# An antibody Fv against the Hfx-Cass5 protein

An arginine on a helix of the target, surrounded by the antibody's heavy-chain loops, is the landmark of this site. The target is an integron cassette protein Hfx-Cass5 domain-containing protein from an unclassified Flavobacterium.

Target sequence: MTDAIAEIGIDDMGRLFVRPAQQTFPHIYRTASEVHWDAARGYLYAPAALKGWTRQQWYSHIIDVVRLEAYCMLEVTAATRFINLEEGFGS

Starting Fv: VH: EVKLQQSGAELVKPGASVKLSCTASGFTLRKGYIHWVKQRPGQGLEWIGRIDTLLRNTKYDPKFQGKATITVDMYSNIAYLRLTSLTSEDTAVYYCGRSSPILSLDLWGAGTTVTVSS VL: DIELTQSPSSVPVTLGESVSISCRSSTSSPIELLFSLIYWFLQRPGQSPQLLIYYDNNLYSGVSDRFSGSGSGTDFTLRISRVEAGDFGVYYCLQYFLDLLTFGSGTKLEIK

Predicted structure:
């Protein structure tokens, strides 16, 4: 299964998030992976700060968790929006 | 022993198609990615694209859309690169490589030389 | 449409010297700057490429600590201390940005 990514960004709690365009992943709640589904906001997220990993590493990790656990490839498209990725530049 | 074994050299005519193979040994093509990389004589490396061996979806560099098709046969543990409408610009060595989302191209095949000659 | 330009294109080096190789991304997007990761590869004559550095500055398993990666944004550097005979070949940077990969133009390390 493949789904588009509607948004990639940093939420108001400083967490990297990935919003699928169509799918939901309420069963992705893994303490060991540190990737969770926020049902109220409708997106996957990583923790606000784990020192030593970059945003790209966390993005790749989120994609891999969804790929391995939910058998869904989340893909960037021309419609994908990027939210608050220059945290000091405002939104 | 973990390796990628690539098929032998190909001599082909312009306008033809060719299908190159990349066989995994010592591991199974099931949860990673197989990439294909082009290198023209005396030139640098060009990423062609990759296939997700779990979900079978592909991604290509725009330069290779319509030129290249990447597939995988999970039963035989072989990845393939098909090149179509060959021209002299396609004369190159073609490498396959393995990655995961975290670690890119850590294992490479030895390459397959394709020569397009009239 | 990202291009990676490496400089110099060729550098003659004496065994035991140290050398730095530069990789510059053509990206103009702040998002590409925040999400790009750089990898470094060595291709020795007649061989396939081998991974040296991943995620900008991490040594791949079994790679000598004479190699180090640094930089951020659009500018990245590979440093080789005490160059050895096995270090000669062509070095490539690779930019991973989300779902796309782009190789640099290459830098040839030659015996002076």

All structures and effects on binding are computed rather than measured, and reflect how a structure prediction model judges the interface. Antibody residues carry H: (heavy) or L: (light) and are numbered sequentially along each chain; target residues have no prefix. Each design is built on and compared with the reference, the best variant so far, beginning with the starting Fv.

## Around R67, H61 and Q56

Problem: What follows from G to L at position H:32 together with Y to K at position L:96?

Solution: The design comes out ahead in the prediction and becomes the reference. H:L32 only grazes R67, where glycine made a backbone hydrogen bond, and L:K96 brushes S60 instead of resting against Q56. Meanwhile, L:L34 gains contact with R55 and Y59. Light-chain repacking may help, but neither change can be credited alone.

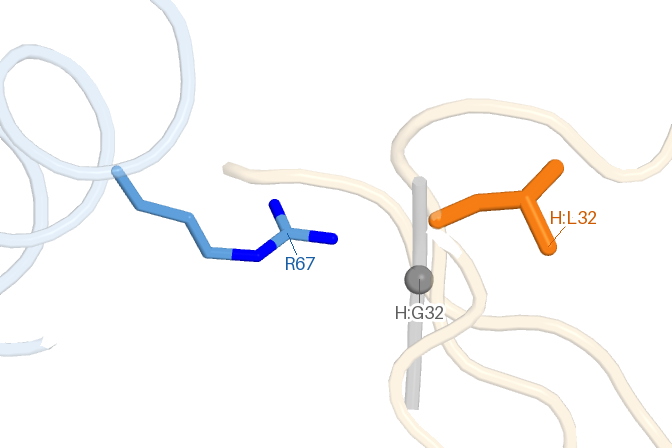
G to L at position H:32 beside R67, with the old side chain gray, the new one orange and target residues blue. Each close-up shows one of several predicted models, with close polar atoms joined by dashes; the discussion ignores those that don't recur across predictions.

Problem: How does N to D at position H:57 fare with I to D at position H:102?

Solution: The pair is predicted to boost binding, and both changes are kept. H:57 has no stable contact before or after. Unlike the isoleucine, H:D102 engages the target, hydrogen bonding to H61 and, through backbone, to D64. These bonds plausibly outweigh repulsion from D64.

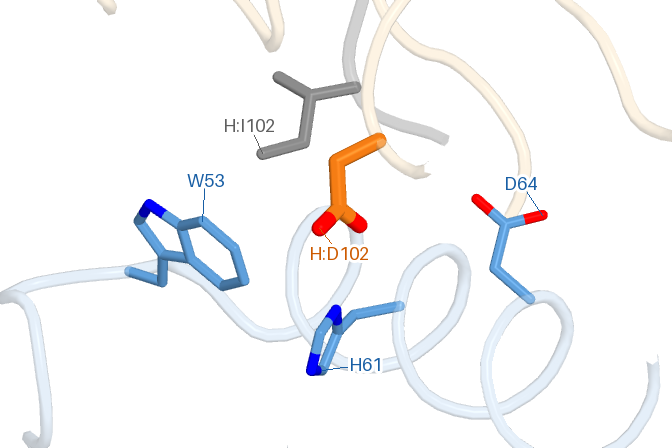
I to D at position H:102, with W53, H61 and D64.

Problem: What happens with L to W at position H:55 and L to V at position L:98?

Solution: This design falls behind in the prediction. Tryptophan adds R67 and C72 to leucine's contacts with Y71 and M73, but L:V98 loses a faint touch on V76, and L:K96 loses a hydrogen bond to S60. Either change could be responsible.

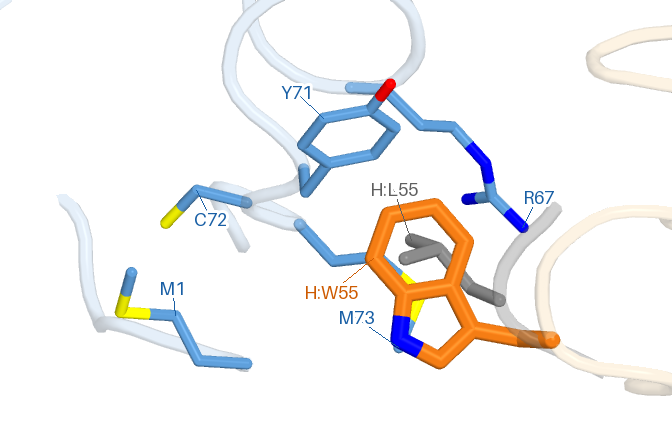
L to W at position H:55, with R67, Y71, C72 and M73.

Problem: Where do L to W at position L:37 and D to H at position L:56 leave the design?

Solution: It lands far behind in the prediction. Tryptophan meets Q56 and Q57 as leucine does, while L:H56 loses a marginal contact with both. Across the interface, H:D52 stops packing against R67, suggesting that the disturbance spreads.

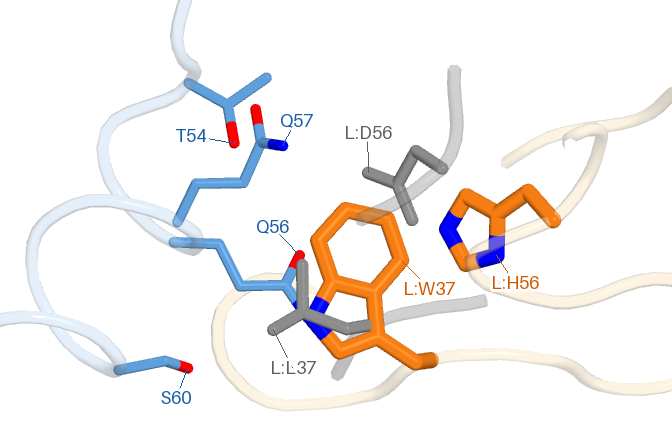
L to W at position L:37 and D to H at position L:56, with Q56 and Q57.

## CDR-H3 beside D64 and L68

Problem: What does P to N at position H:101 do?

Solution: It is predicted to diminish binding. Proline's contact with L68 gives way to a backbone hydrogen bond to D64, while H:D102 loses its own. Nonpolar packing is apparently surrendered for little return.

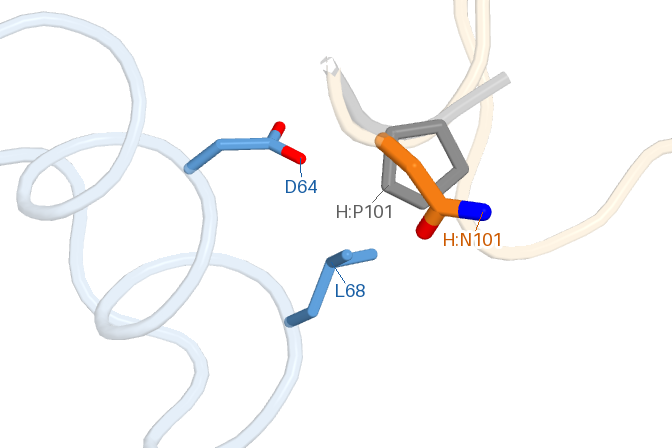
P to N at position H:101, with D64 and L68.

Problem: What does P to L at position H:101 do?

Solution: It is predicted to boost binding, making this the new reference. Leucine retains L68 and extends to D64 and V65, while L:Y55 gains a hydrogen bond to the H61 backbone. A longer nonpolar side chain probably covers this helix face better.

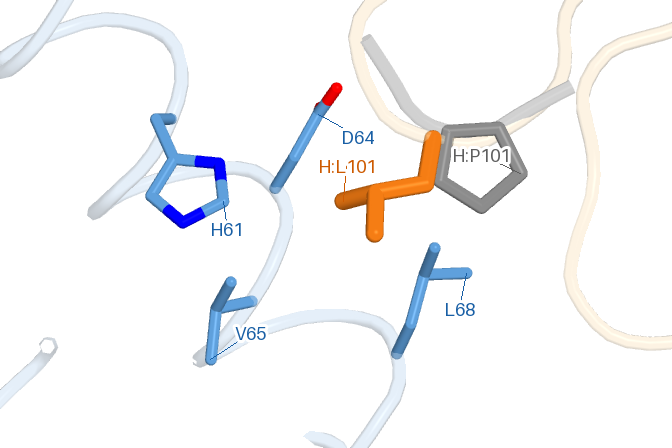
P to L at position H:101, with D64, V65 and L68.

## CDR-L1 and the heavy-chain loops

Problem: How does L to I at position L:33 fare with L to F at position L:34?

Solution: The prediction is about level, so the reference stays. L:F34 adds Q56, L85 and F89 to leucine's I8, R55 and Y59, but L:I33 leaves F89 and L:I31 trades L85 for F89. Gains and losses may cancel.

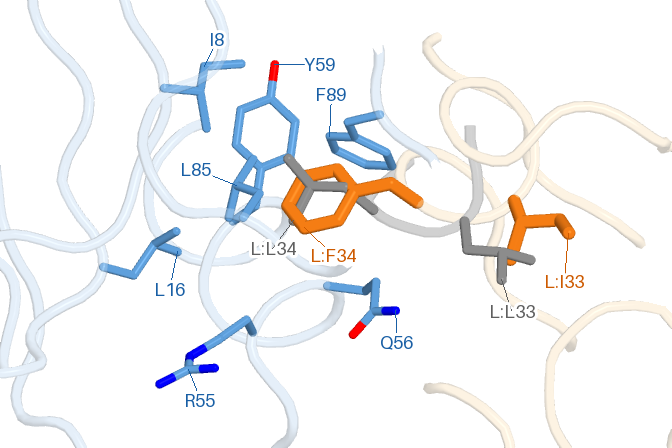
L to I at position L:33 and L to F at position L:34, with I8, R55, Y59 and F89.

Problem: What results from D to N at position H:52 plus L to V at position L:33?

Solution: Predicted binding diminishes. The salt bridge to R67 becomes a hydrogen bond to its backbone, H:Y33 lets go of R67, and the shorter L:V33 only skims F89. The pairing leaves open which loss matters.

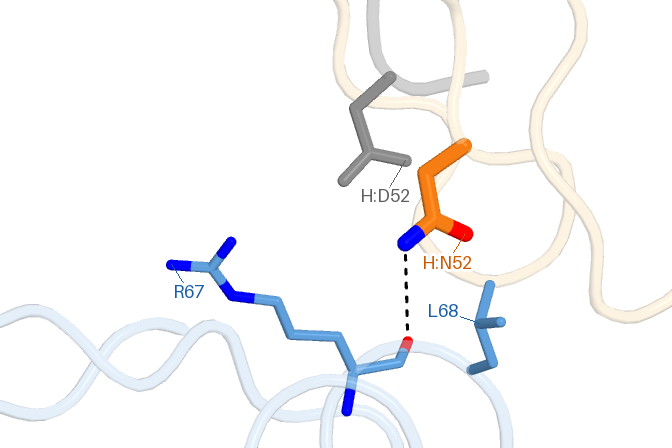
D to N at position H:52, with R67 and L68.

Problem: What is the effect of S to T at position H:100?

Solution: Predicted binding is essentially unchanged, and serine stays. Both residues merely brush D64, so the added methyl group seems to have little to engage.

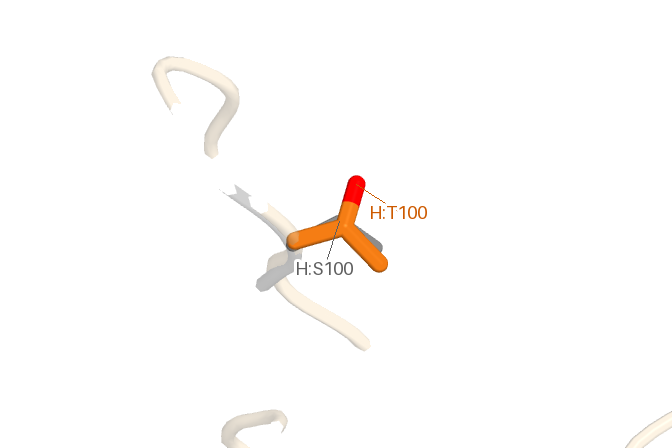
S to T at position H:100, with no target residue near enough to draw.

Problem: How does L to I at position L:33 fare with L to F at position L:37?

Solution: The design comes out far behind in the prediction. L:I33 loosens from F89, and although L:F37 keeps Q56 and Q57, the Fv shifts and H:D102 loses its bond to H61. Since L:I33 is tolerated alongside L:F34, the ring at L:37 is the likelier cause.

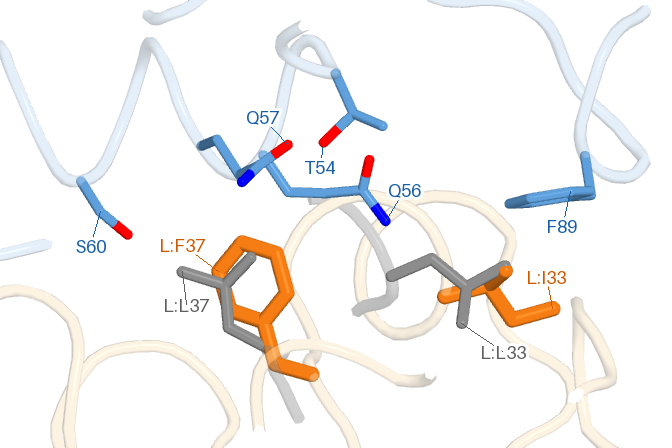
L to I at position L:33 and L to F at position L:37, with Q56, Q57 and F89.

Problem: What follows from D to T at position H:102 and N to S at position L:58?

Solution: Together they are predicted to diminish binding sharply. Threonine holds neither H61 nor D64, and serine drops asparagine's hydrogen bond to W53. Both replacements are polar, but perhaps too short to reach these partners.

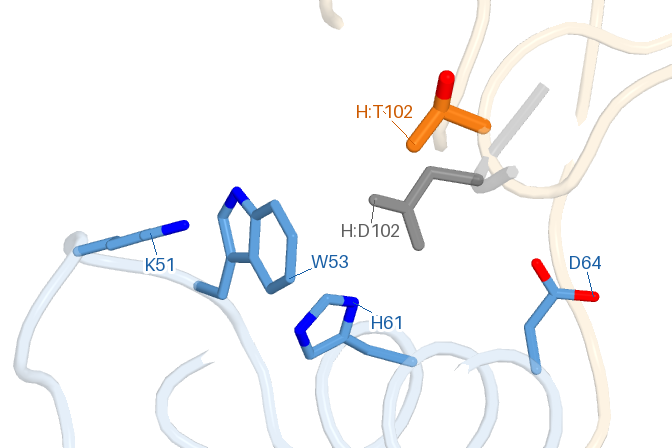
D to T at position H:102, with W53, H61 and D64.

## The I8, Y59, V76 and F82 patch

Problem: What happens with L to F at position L:34 and F to S at position L:35?

Solution: The prediction puts this design behind. L:S35 hydrogen bonds to Q56 and vacates I8, Y59, V76 and F82. L:F34 leaves R55 and covers that patch instead, which may cushion the loss.

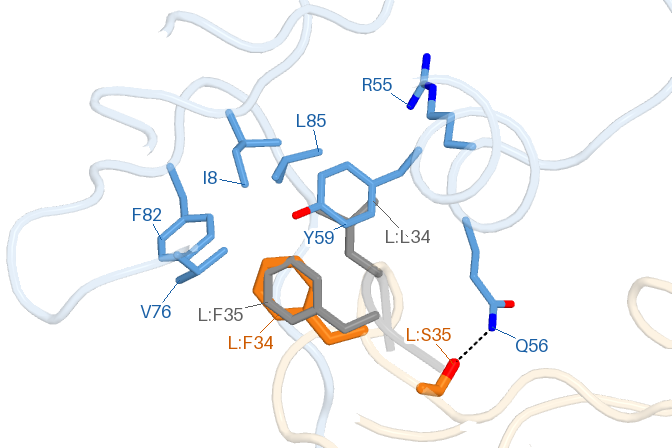
L to F at position L:34 and F to S at position L:35, with I8, Q56, Y59, V76 and F82.

Problem: What is the effect of F to L at position L:35?

Solution: Predicted binding diminishes greatly. Leucine retains Y59 and V76 but misses I8 and F82, and neighboring L:L34 loses I8 and Y59. This lone change suggests that the patch needs the ring's size and shape as well as its hydrophobicity.

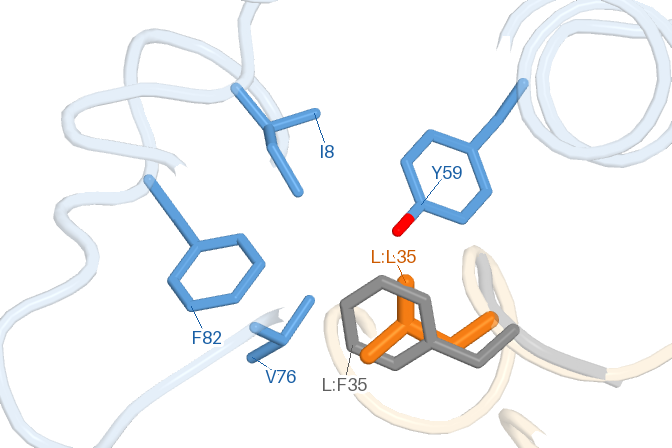
F to L at position L:35, with I8, Y59, V76 and F82.

## The helix and its flanks

Problem: How does D to N at position H:102 fare with L to N at position L:37?

Solution: The design ends up far behind in the prediction. The Fv repositions, with H:N102 leaving H61 and D64 to graze W53 and Q57. L:N37 keeps Q56 but exchanges Q57 for a hydrogen bond to T54. Losing either the charge or the nonpolar packing could explain the drop.

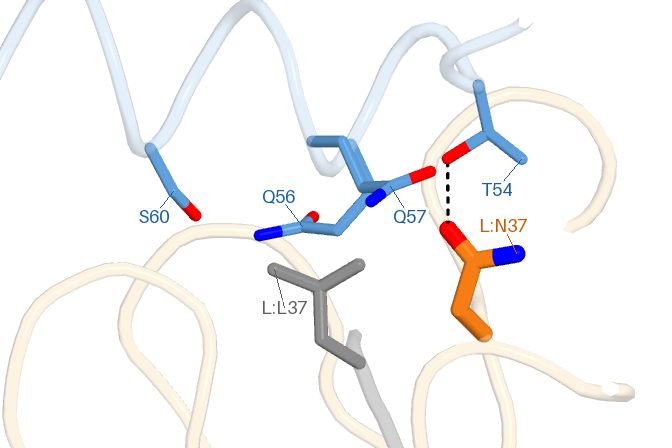
L to N at position L:37, with T54, Q56 and Q57.

Problem: What results from K to R at position H:31 plus D to S at position H:102?

Solution: Binding is predicted to diminish steeply. Arginine preserves lysine's contacts with L68 but loses Y71, while serine abandons H61 and D64. The other designs replacing H:D102 make serine the stronger suspect, though none isolates that position.

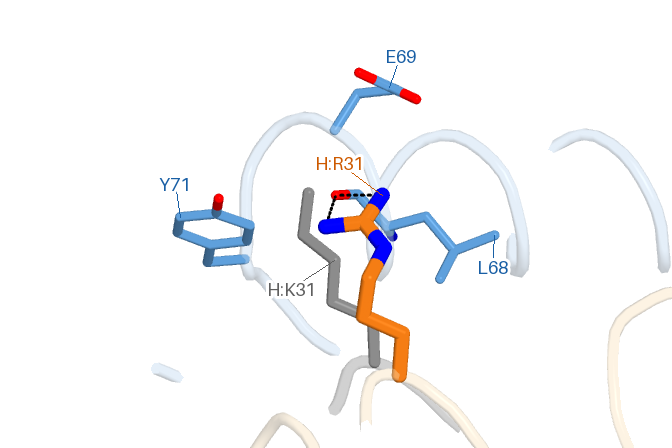
K to R at position H:31, with L68, E69 and Y71.

Problem: Where do P to L at position L:30 and F to D at position L:35 leave the design?

Solution: It falls far behind in the prediction. L:L30 meets F82 in place of F89, and L:D35 only skims Q56, Y59 and S60. A carboxylate is costly to bury and probably suits the ring's nonpolar patch poorly.

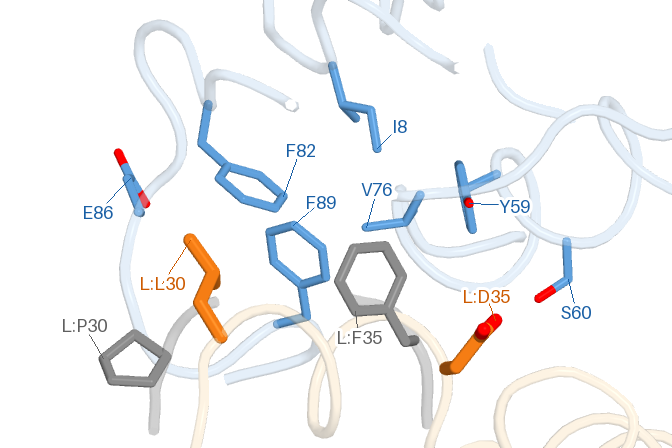
P to L at position L:30 and F to D at position L:35, with I8, Y59, V76, F82 and F89.

Problem: What does D to G at position H:52 do?

Solution: The design roughly ties in the prediction, and the reference stands. Glycine gives up the R67 salt bridge, while H:Y33 gains a hydrogen bond to D64 and contact with L68, perhaps compensating. The bridge looks dispensable, so its loss alone is unlikely to explain the H:N52 design.

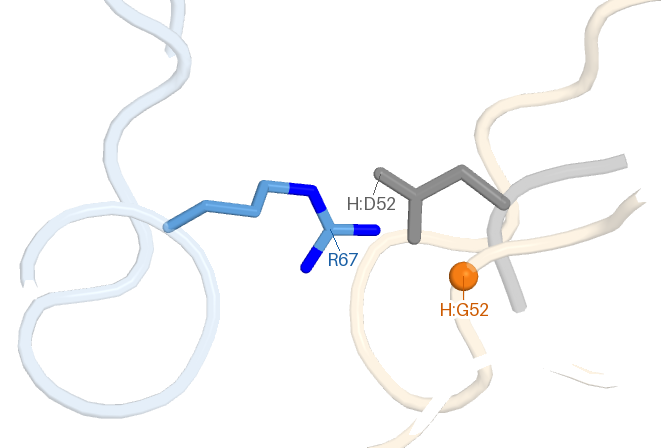
D to G at position H:52, beside R67.

## The whole interface

The best design, far ahead of the start in the prediction and with a confidently modelled interface, carries H:L32, H:D57, H:L101, H:D102 and L:K96.

Final Fv: VH: EVKLQQSGAELVKPGASVKLSCTASGFTLRKLYIHWVKQRPGQGLEWIGRIDTLLRDTKYDPKFQGKATITVDMYSNIAYLRLTSLTSEDTAVYYCGRSSLDLSLDLWGAGTTVTVSS VL: DIELTQSPSSVPVTLGESVSISCRSSTSSPIELLFSLIYWFLQRPGQSPQLLIYYDNNLYSGVSDRFSGSGSGTDFTLRISRVEAGDFGVYYCLQKFLDLLTFGSGTKLEIK

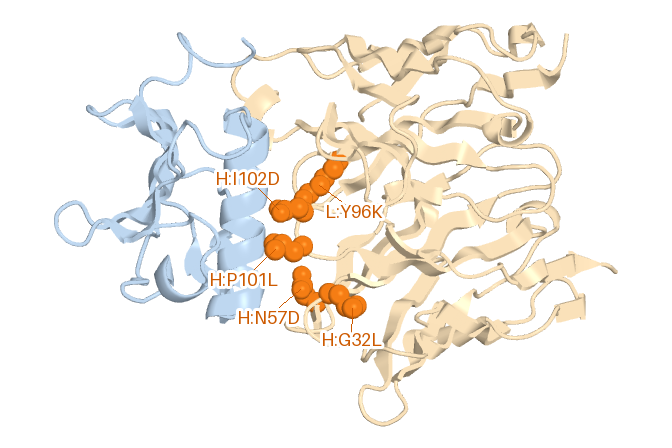
The final complex, with the target pale blue, the binder pale orange and side chains that differ from the start as orange spheres.

On the light chain, the predictions favor phenylalanine at L:35 against I8, Y59, V76 and F82, supported by nonpolar residues at L:31 and L:34. Leucine suits L:37 beside Q56 and Q57. L:Y55, L:N57, L:N58 and L:K96 supply hydrogen bonds from W53 to H61, though their separate contributions are untested.

On the heavy chain, they favor leucine at H:101 against V65 and L68, and aspartate at H:102 beside H61. H:Y33, H:L54 and H:L55 surround R67, whose salt bridge appears optional.

The predictions argue against small or polar residues at L:35 and asparagine at H:101. With less certainty, because those changes come in pairs, they also argue against replacing H:D102 or putting an aromatic ring or asparagine at L:37.